Researcher: The target is a DUF167 domain-containing protein: MSLDVLVKPGSKHPGLSEEDGMLVLRVRERAIEGAANEACIRALAAAYGVAPSAVALVRGARARRKHFAIRVREKTKGRS

The starting nanobody, numbered sequentially along its chain, is: EVQLVESGGGLVQAGGSLRLSCVASGITLDNGLTAWYRQPPGNERDWVATIAGSIAHYADSVKGRFTVSRDNAKNTLYLQMNSLEPEDTATYYCWDASAKIWGQGTLVTVSS

Co-folded model of the target and the binder:
Amino acid sequence: MSLDVLVKPGSKHPGLSEEDGMLVLRVRERAIEGAANEACIRALAAAYGVAPSAVALVRGARARRKHFAIRVREKTKGRS
Amino acid sequence: EVQLVESGGGLVQAGGSLRLSCVASGITLDNGLTAWYRQPPGNERDWVATIAGSIAHYADSVKGRFTVSRDNAKNTLYLQMNSLEPEDTATYYCWDASAKIWGQGTLVTVSS
Repeated sequence: MSLDVLVKPGSKHPGLSEEDGMLVLRVRERAIEGAANEACIRALAAAYGVAPSAVALVRGARARRKHFAIRVREKTKGRS
Repeated sequence: EVQLVESGGGLVQAGGSLRLSCVASGITLDNGLTAWYRQPPGNERDWVATIAGSIAHYADSVKGRFTVSRDNAKNTLYLQMNSLEPEDTATYYCWDASAKIWGQGTLVTVSS
């Protein structure tokens, strides 16, 4: 699945919420790249119940508007 | 005290429908992230659906069959489950990301 988020860095209150029809992801990290990207990956992984490796930053590595792809854990059908 | 309480589970035949409810108390379900998870007997807890405000996402295995919604006036999260299959049998939990709490769960059993 994929989603667009608006990242608000340097927040005292990290979390994921909806504002004006957009997902807003607040992180403690003050930069909009590097550590902030890693924090977004961890936060999205926690919110969707997946490992951090299942979250990929697709676009916006240096921007506040970022696009992520998330591989979510689902019930495995027909596998052994 | 902060609490999530699921209800609406039960026994249903394959192809049937159920609507689960998750009533929150001590917190306000708002534009934050809330979700449904399920734990099949003897298995890990799997993600089912997430809603944040008007934005909803679904696991591929339930897409097109399940619908998550929220009624903020009633402080309640819903999961409408249609076209149920035996493999949907699980204890269903609601989750609030802001408070980081789980509900107690409601058992859904789908018989063939």

Modeller: All structures are computed rather than measured, and every change in binding is a model's estimate from a predicted interface.

Researcher: What happens with N31V and L33I in the nanobody's CDR1, plus I55V in CDR2?

Modeller: Predicted binding is weaker. An amide is lost and two aliphatic side chains change shape, but neither this mutant nor the start docks reliably, so contacts offer no explanation. The start remains the working design.

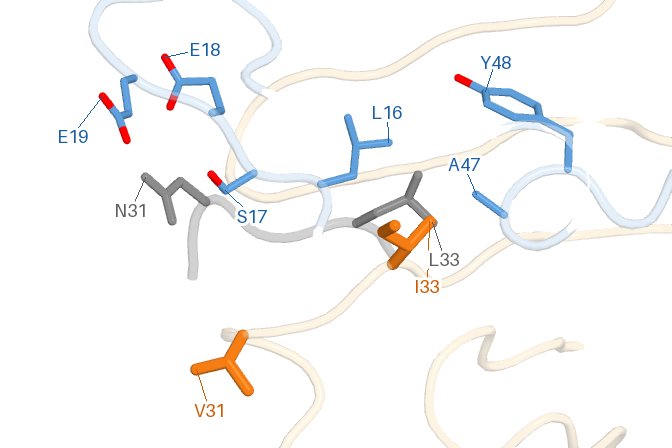
L33I and N31V with target Leu16, Glu18 and Tyr48; in close-ups, old side chains are gray, new ones orange and target residues blue. Dashes in these pictures mark polar contacts in a single prediction; the text counts only contacts that most of the models share.

Researcher: And H57N, in CDR2?

Modeller: It is computed to be unfavorable. Asparagine keeps hydrogen-bonding capacity without histidine's ring, but the placement is too uncertain to assign either a partner.

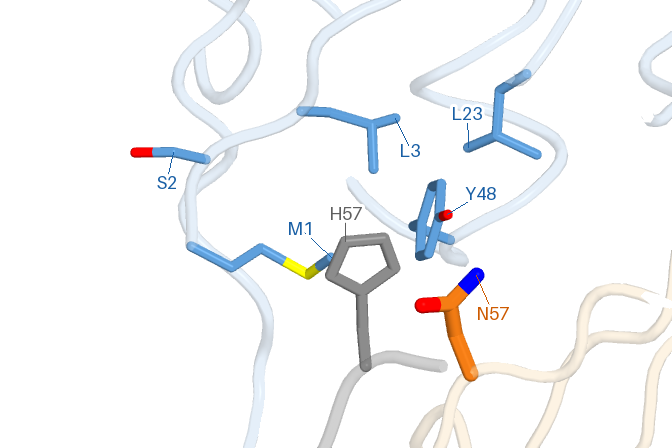
H57N with target Met1, Leu3, Leu23 and Tyr48.

Researcher: How about G32Y, L33R and H57Y together?

Modeller: Predicted affinity falls. Two phenol rings and a positive charge arrive, and a flexible glycine goes. With the docking unresolved, I cannot single out a cause.

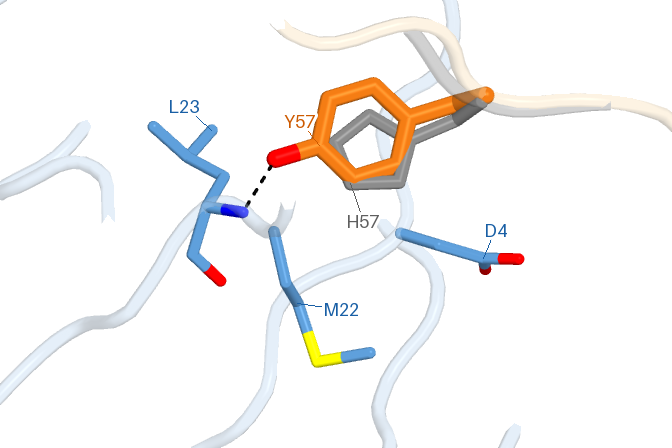
H57Y with target Asp4, Met22 and Leu23, the old binder overlaid on the new pose.

Researcher: What does H57E do?

Modeller: It is predicted to diminish binding. Glutamate puts a negative charge in CDR2, though the model cannot say what that charge faces.

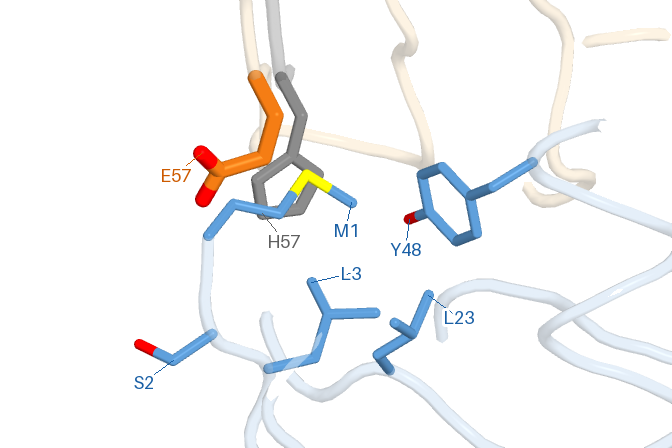
H57E with target Met1, Leu3, Leu23 and Tyr48.

Researcher: What about L33Q?

Modeller: This mutant is expected to be a weaker binder. A hydrophobic CDR1 side chain becomes polar, which could cost packing, but no dependable pose supports that inference.

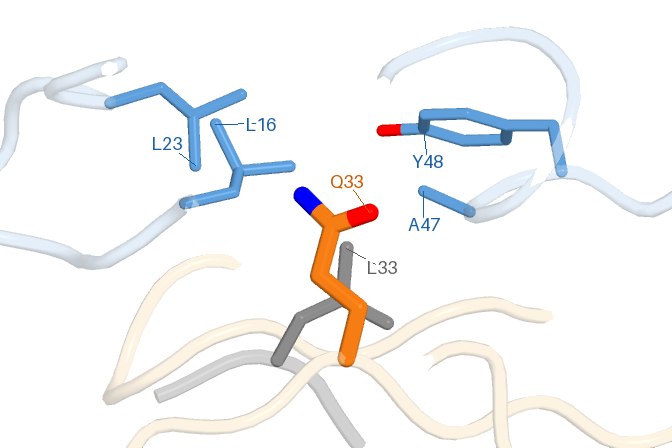
L33Q with target Leu16, Leu23, Ala47 and Tyr48.

Researcher: Take one mutation in each loop: T34N, I55L and K100D.

Modeller: The combination is computed to be unfavorable. It adds an amide in CDR1, moves a branch point in CDR2 and reverses a charge in CDR3, without settling the nanobody on a site.

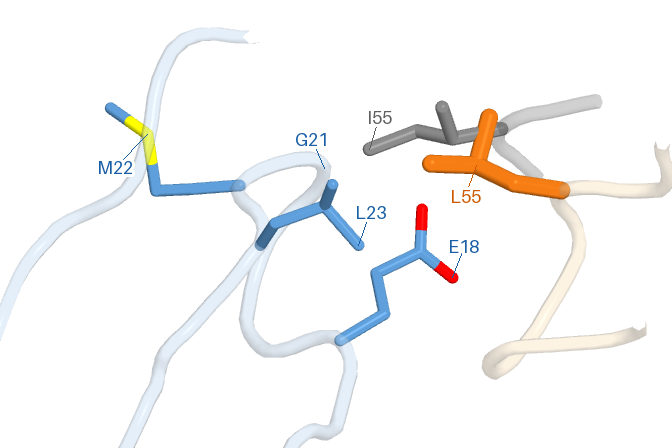
I55L with target Glu18, Met22 and Leu23.

Researcher: How do L33Y, A52K and H57W fare?

Modeller: Predicted affinity falls. All three side chains grow, but extra surface needs a complementary patch to bury against, and none is reliably identified.

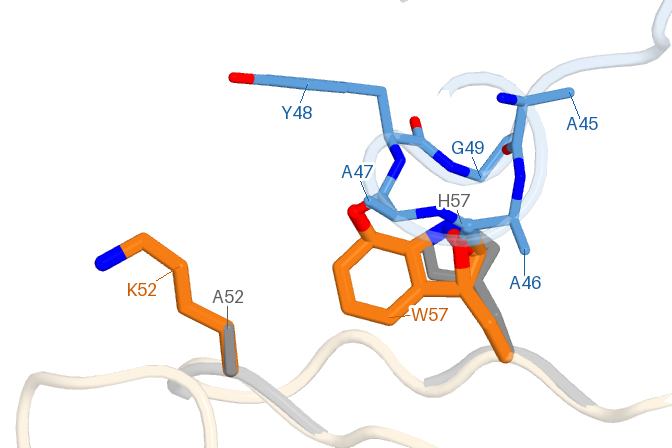
H57W and A52K with target Ala46, Ala47 and Tyr48, the old binder overlaid on the new pose.

Researcher: And T34N with H57N and K100D?

Modeller: Together they are predicted to diminish binding. The two amides and the carboxylate have no trustworthy contacts to interpret.

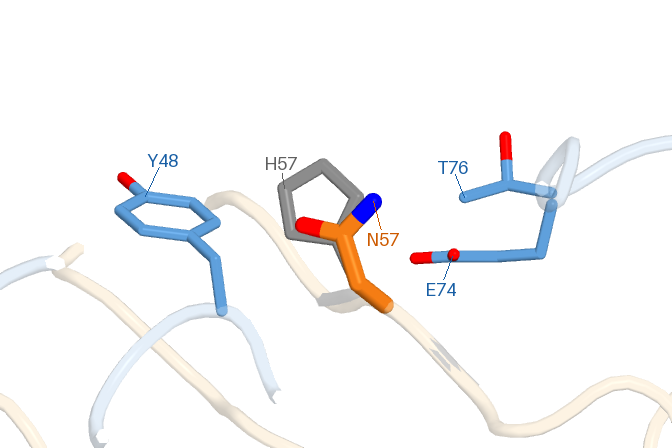
H57N with target Tyr48, Glu74 and Thr76, the old binder overlaid on the new pose.

Researcher: What about H57M?

Modeller: Predicted binding is weaker with this flexible, nonpolar side chain too. The orientation is still uncertain, so the reason is unclear.

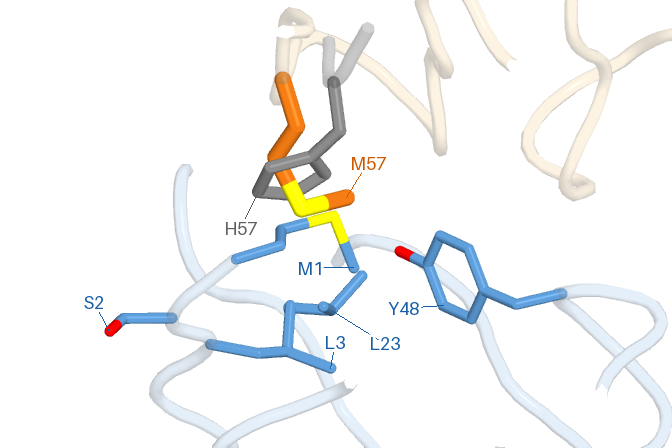
H57M with target Met1, Leu3, Leu23 and Tyr48.

Researcher: Suppose L33N comes with I55F and H57Y.

Modeller: That mutant is expected to be a weaker binder. CDR1 becomes more polar and CDR2 more aromatic, with no well-defined interface to show which matters.

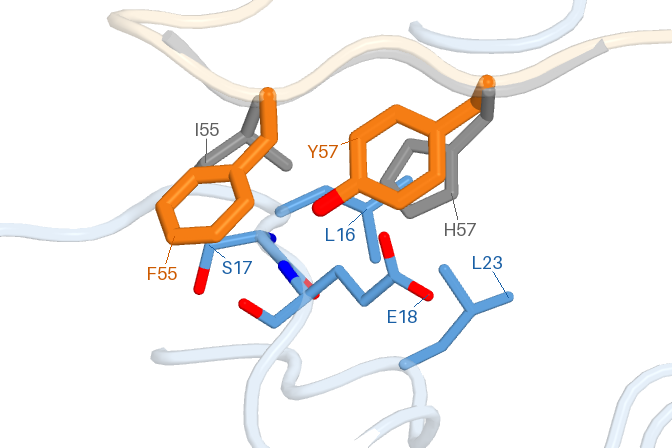
H57Y and I55F with target Leu16, Glu18 and Leu23, the old binder overlaid on the new pose.

Researcher: What comes of G32D, G53A and A59G?

Modeller: Predicted affinity falls. Removing two glycines and adding another could alter which backbone shapes are accessible, but the docking is too doubtful to tell. The working design is still the start.

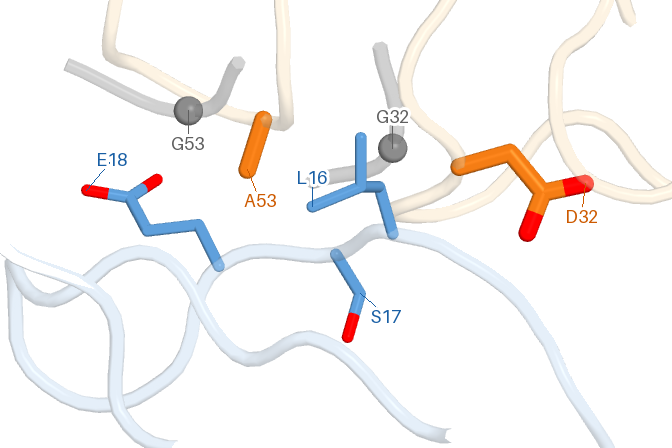
G53A and G32D with target Leu16, Ser17 and Glu18.

Researcher: And T50W, in CDR2?

Modeller: It is predicted to boost binding greatly. Thr50 had no dependable placement, whereas Trp50 rests against the target's Leu23, in a strand, and Tyr48, in a helix, and hydrogen-bonds to that tyrosine. The indole offers a broad nonpolar face and an NH donor, so it plausibly anchors the nanobody across both elements. This becomes the working design.

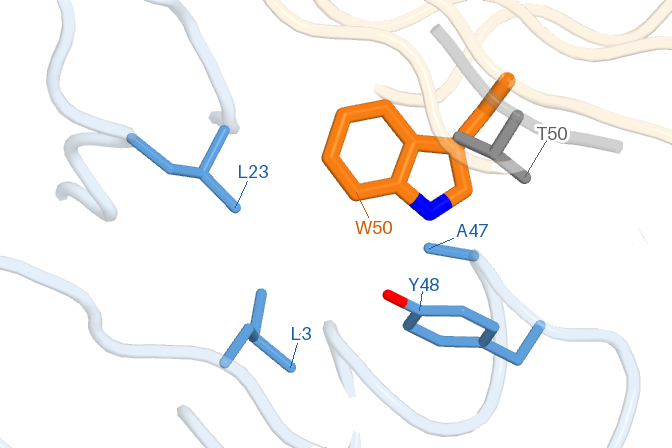
T50W with target Leu3, Leu23, Ala47 and Tyr48.

Researcher: On that background, what does G53K do in CDR2?

Modeller: Predicted binding is much weaker. Gly53 only grazes the target's Glu18, while Lys53 lies against it and hydrogen-bonds to it through the lysine's backbone. The nanobody's Ser54 and Ile55 gain hydrogen bonds to Glu18 as well. These gains do not explain the loss, and they show that extra contacts need not mean higher predicted affinity. The working design keeps Gly53.

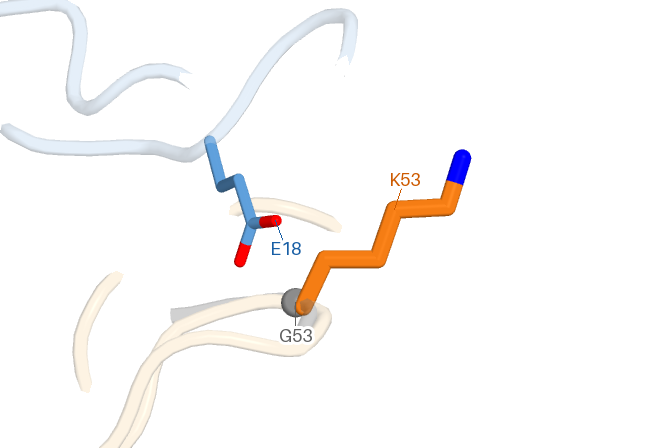
G53K with target Glu18.

Researcher: What if G53K is combined with H57N and, in CDR3, A97Y?

Modeller: Predicted affinity rises over the working design. Lys53 again meets the target's Glu18 through packing and a backbone hydrogen bond. Asn57 keeps the hydrogen bond His57 made to target Tyr48 and also packs against it. Ala97 had no persistent contact, but Tyr97 reaches target Gly15, Leu16 and Ala43, where small residues may leave room for a ring.

Elsewhere, the nanobody's Asn31 gains a hydrogen bond to the Glu18 backbone, Ala52 meets Glu18 and Trp50 reaches target Leu3, while Ile55 loses touch with target Leu23.

Since G53K alone is computed to be strongly unfavorable, the other two mutations apparently compensate or change its setting. Their shares cannot be separated, and H57N's earlier result comes from a design without Trp50. All three enter the working design.

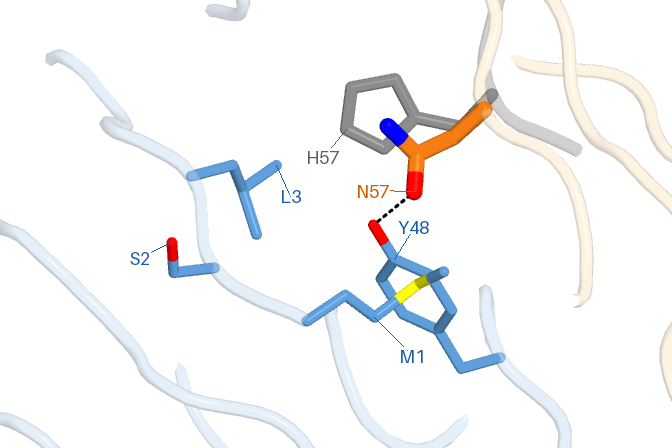
H57N with target Met1, Leu3 and Tyr48.

Researcher: How about T34S in CDR1, with S98N and K100N in CDR3?

Modeller: This mutant is expected to be a stronger binder. Ser98 had no lasting partner, whereas Asn98 hydrogen-bonds to the backbone of target Leu16, perhaps because its longer amide reaches the strand. The nanobody's Leu33 also gains packing against target Leu23. Positions 34 and 100 make no consistent contact before or after, but may act indirectly, so Asn98 cannot take sole credit. The working design adopts all three.

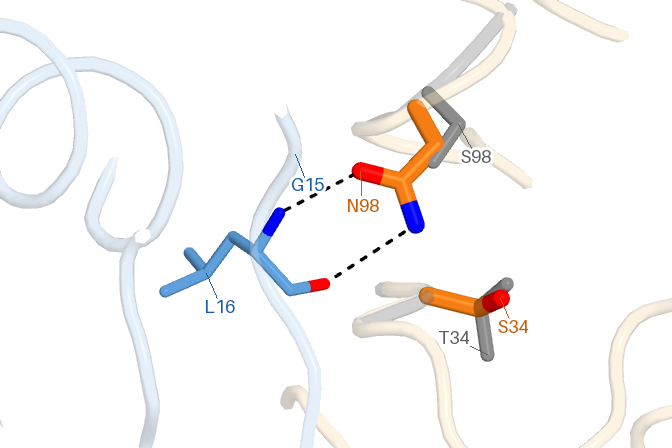
S98N and T34S with target Gly15 and Leu16.

Researcher: What happens with N31E, S54N and I55P?

Modeller: Predicted affinity falls steeply, and the nanobody no longer docks reliably. All three original residues hydrogen-bond to the target's Glu18: Asn31 to its backbone, Ser54 through both side chain and backbone, and Ile55 through its backbone. Ile55 also packs against Glu18 and target Met22.

Proline has no backbone NH to donate, glutamate could repel Glu18, and asparagine may not fit where serine's hydroxyl does. Any of these could contribute. The working design stays as it is.

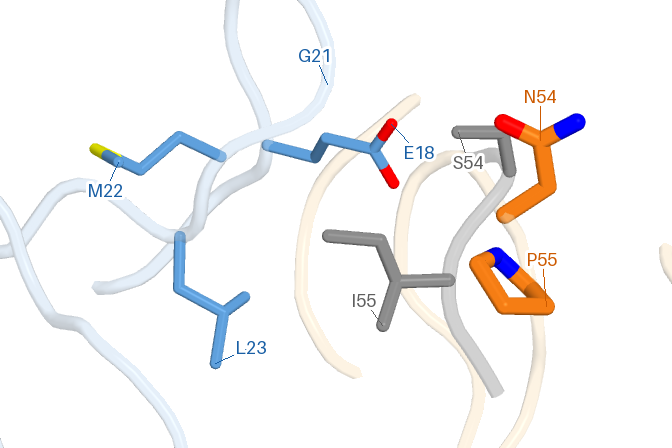
I55P and S54N with target Glu18, Met22 and Leu23, the mutant overlaid on the earlier design's pose.

Researcher: Which design is best overall?

Modeller: The one carrying T34S, T50W, G53K, H57N, A97Y, S98N and K100N. Its interface is confidently modelled, and its predicted binding is far stronger than the start's.

Its sequence is: EVQLVESGGGLVQAGGSLRLSCVASGITLDNGLSAWYRQPPGNERDWVAWIAKSIANYADSVKGRFTVSRDNAKNTLYLQMNSLEPEDTATYYCWDYNANIWGQGTLVTVSS

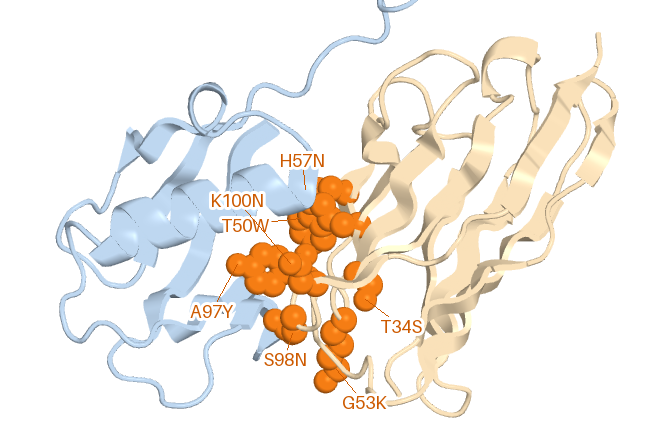
The final complex, with the target pale blue, the binder pale orange and side chains that differ from the start as orange spheres.

Researcher: What does this target want from a binder?

Modeller: Above all, the predictions favor a large aromatic at nanobody position 50, where tryptophan covers target Leu3, Leu23, Ala47 and Tyr48. Around it, the nanobody's Leu33, Trp95 and Tyr97 supply nonpolar surface for the target's Leu16 and helical alanines, while Asn57 offers an amide to target Tyr48.

Along the target's strand, they favor hydrogen-bonding partners: the nanobody's Leu33 backbone and Asn98 for Leu16, and Asn31, the Ser54 hydroxyl and the backbone of residues 53 to 55 for Glu18.

The framework contributes too, though it is never varied. Tyr37 hydrogen-bonds to the target's backbone at Ala46, Ala47 and Gly49, Trp47 lies against target Met1, Tyr48 and Val72, and Glu44 forms a salt bridge with target Arg73.

The predictions argue against Lys53 without its accompanying mutations, and against combining an acid at 31, asparagine at 54 and proline at 55, where the binder holds the target's Glu18.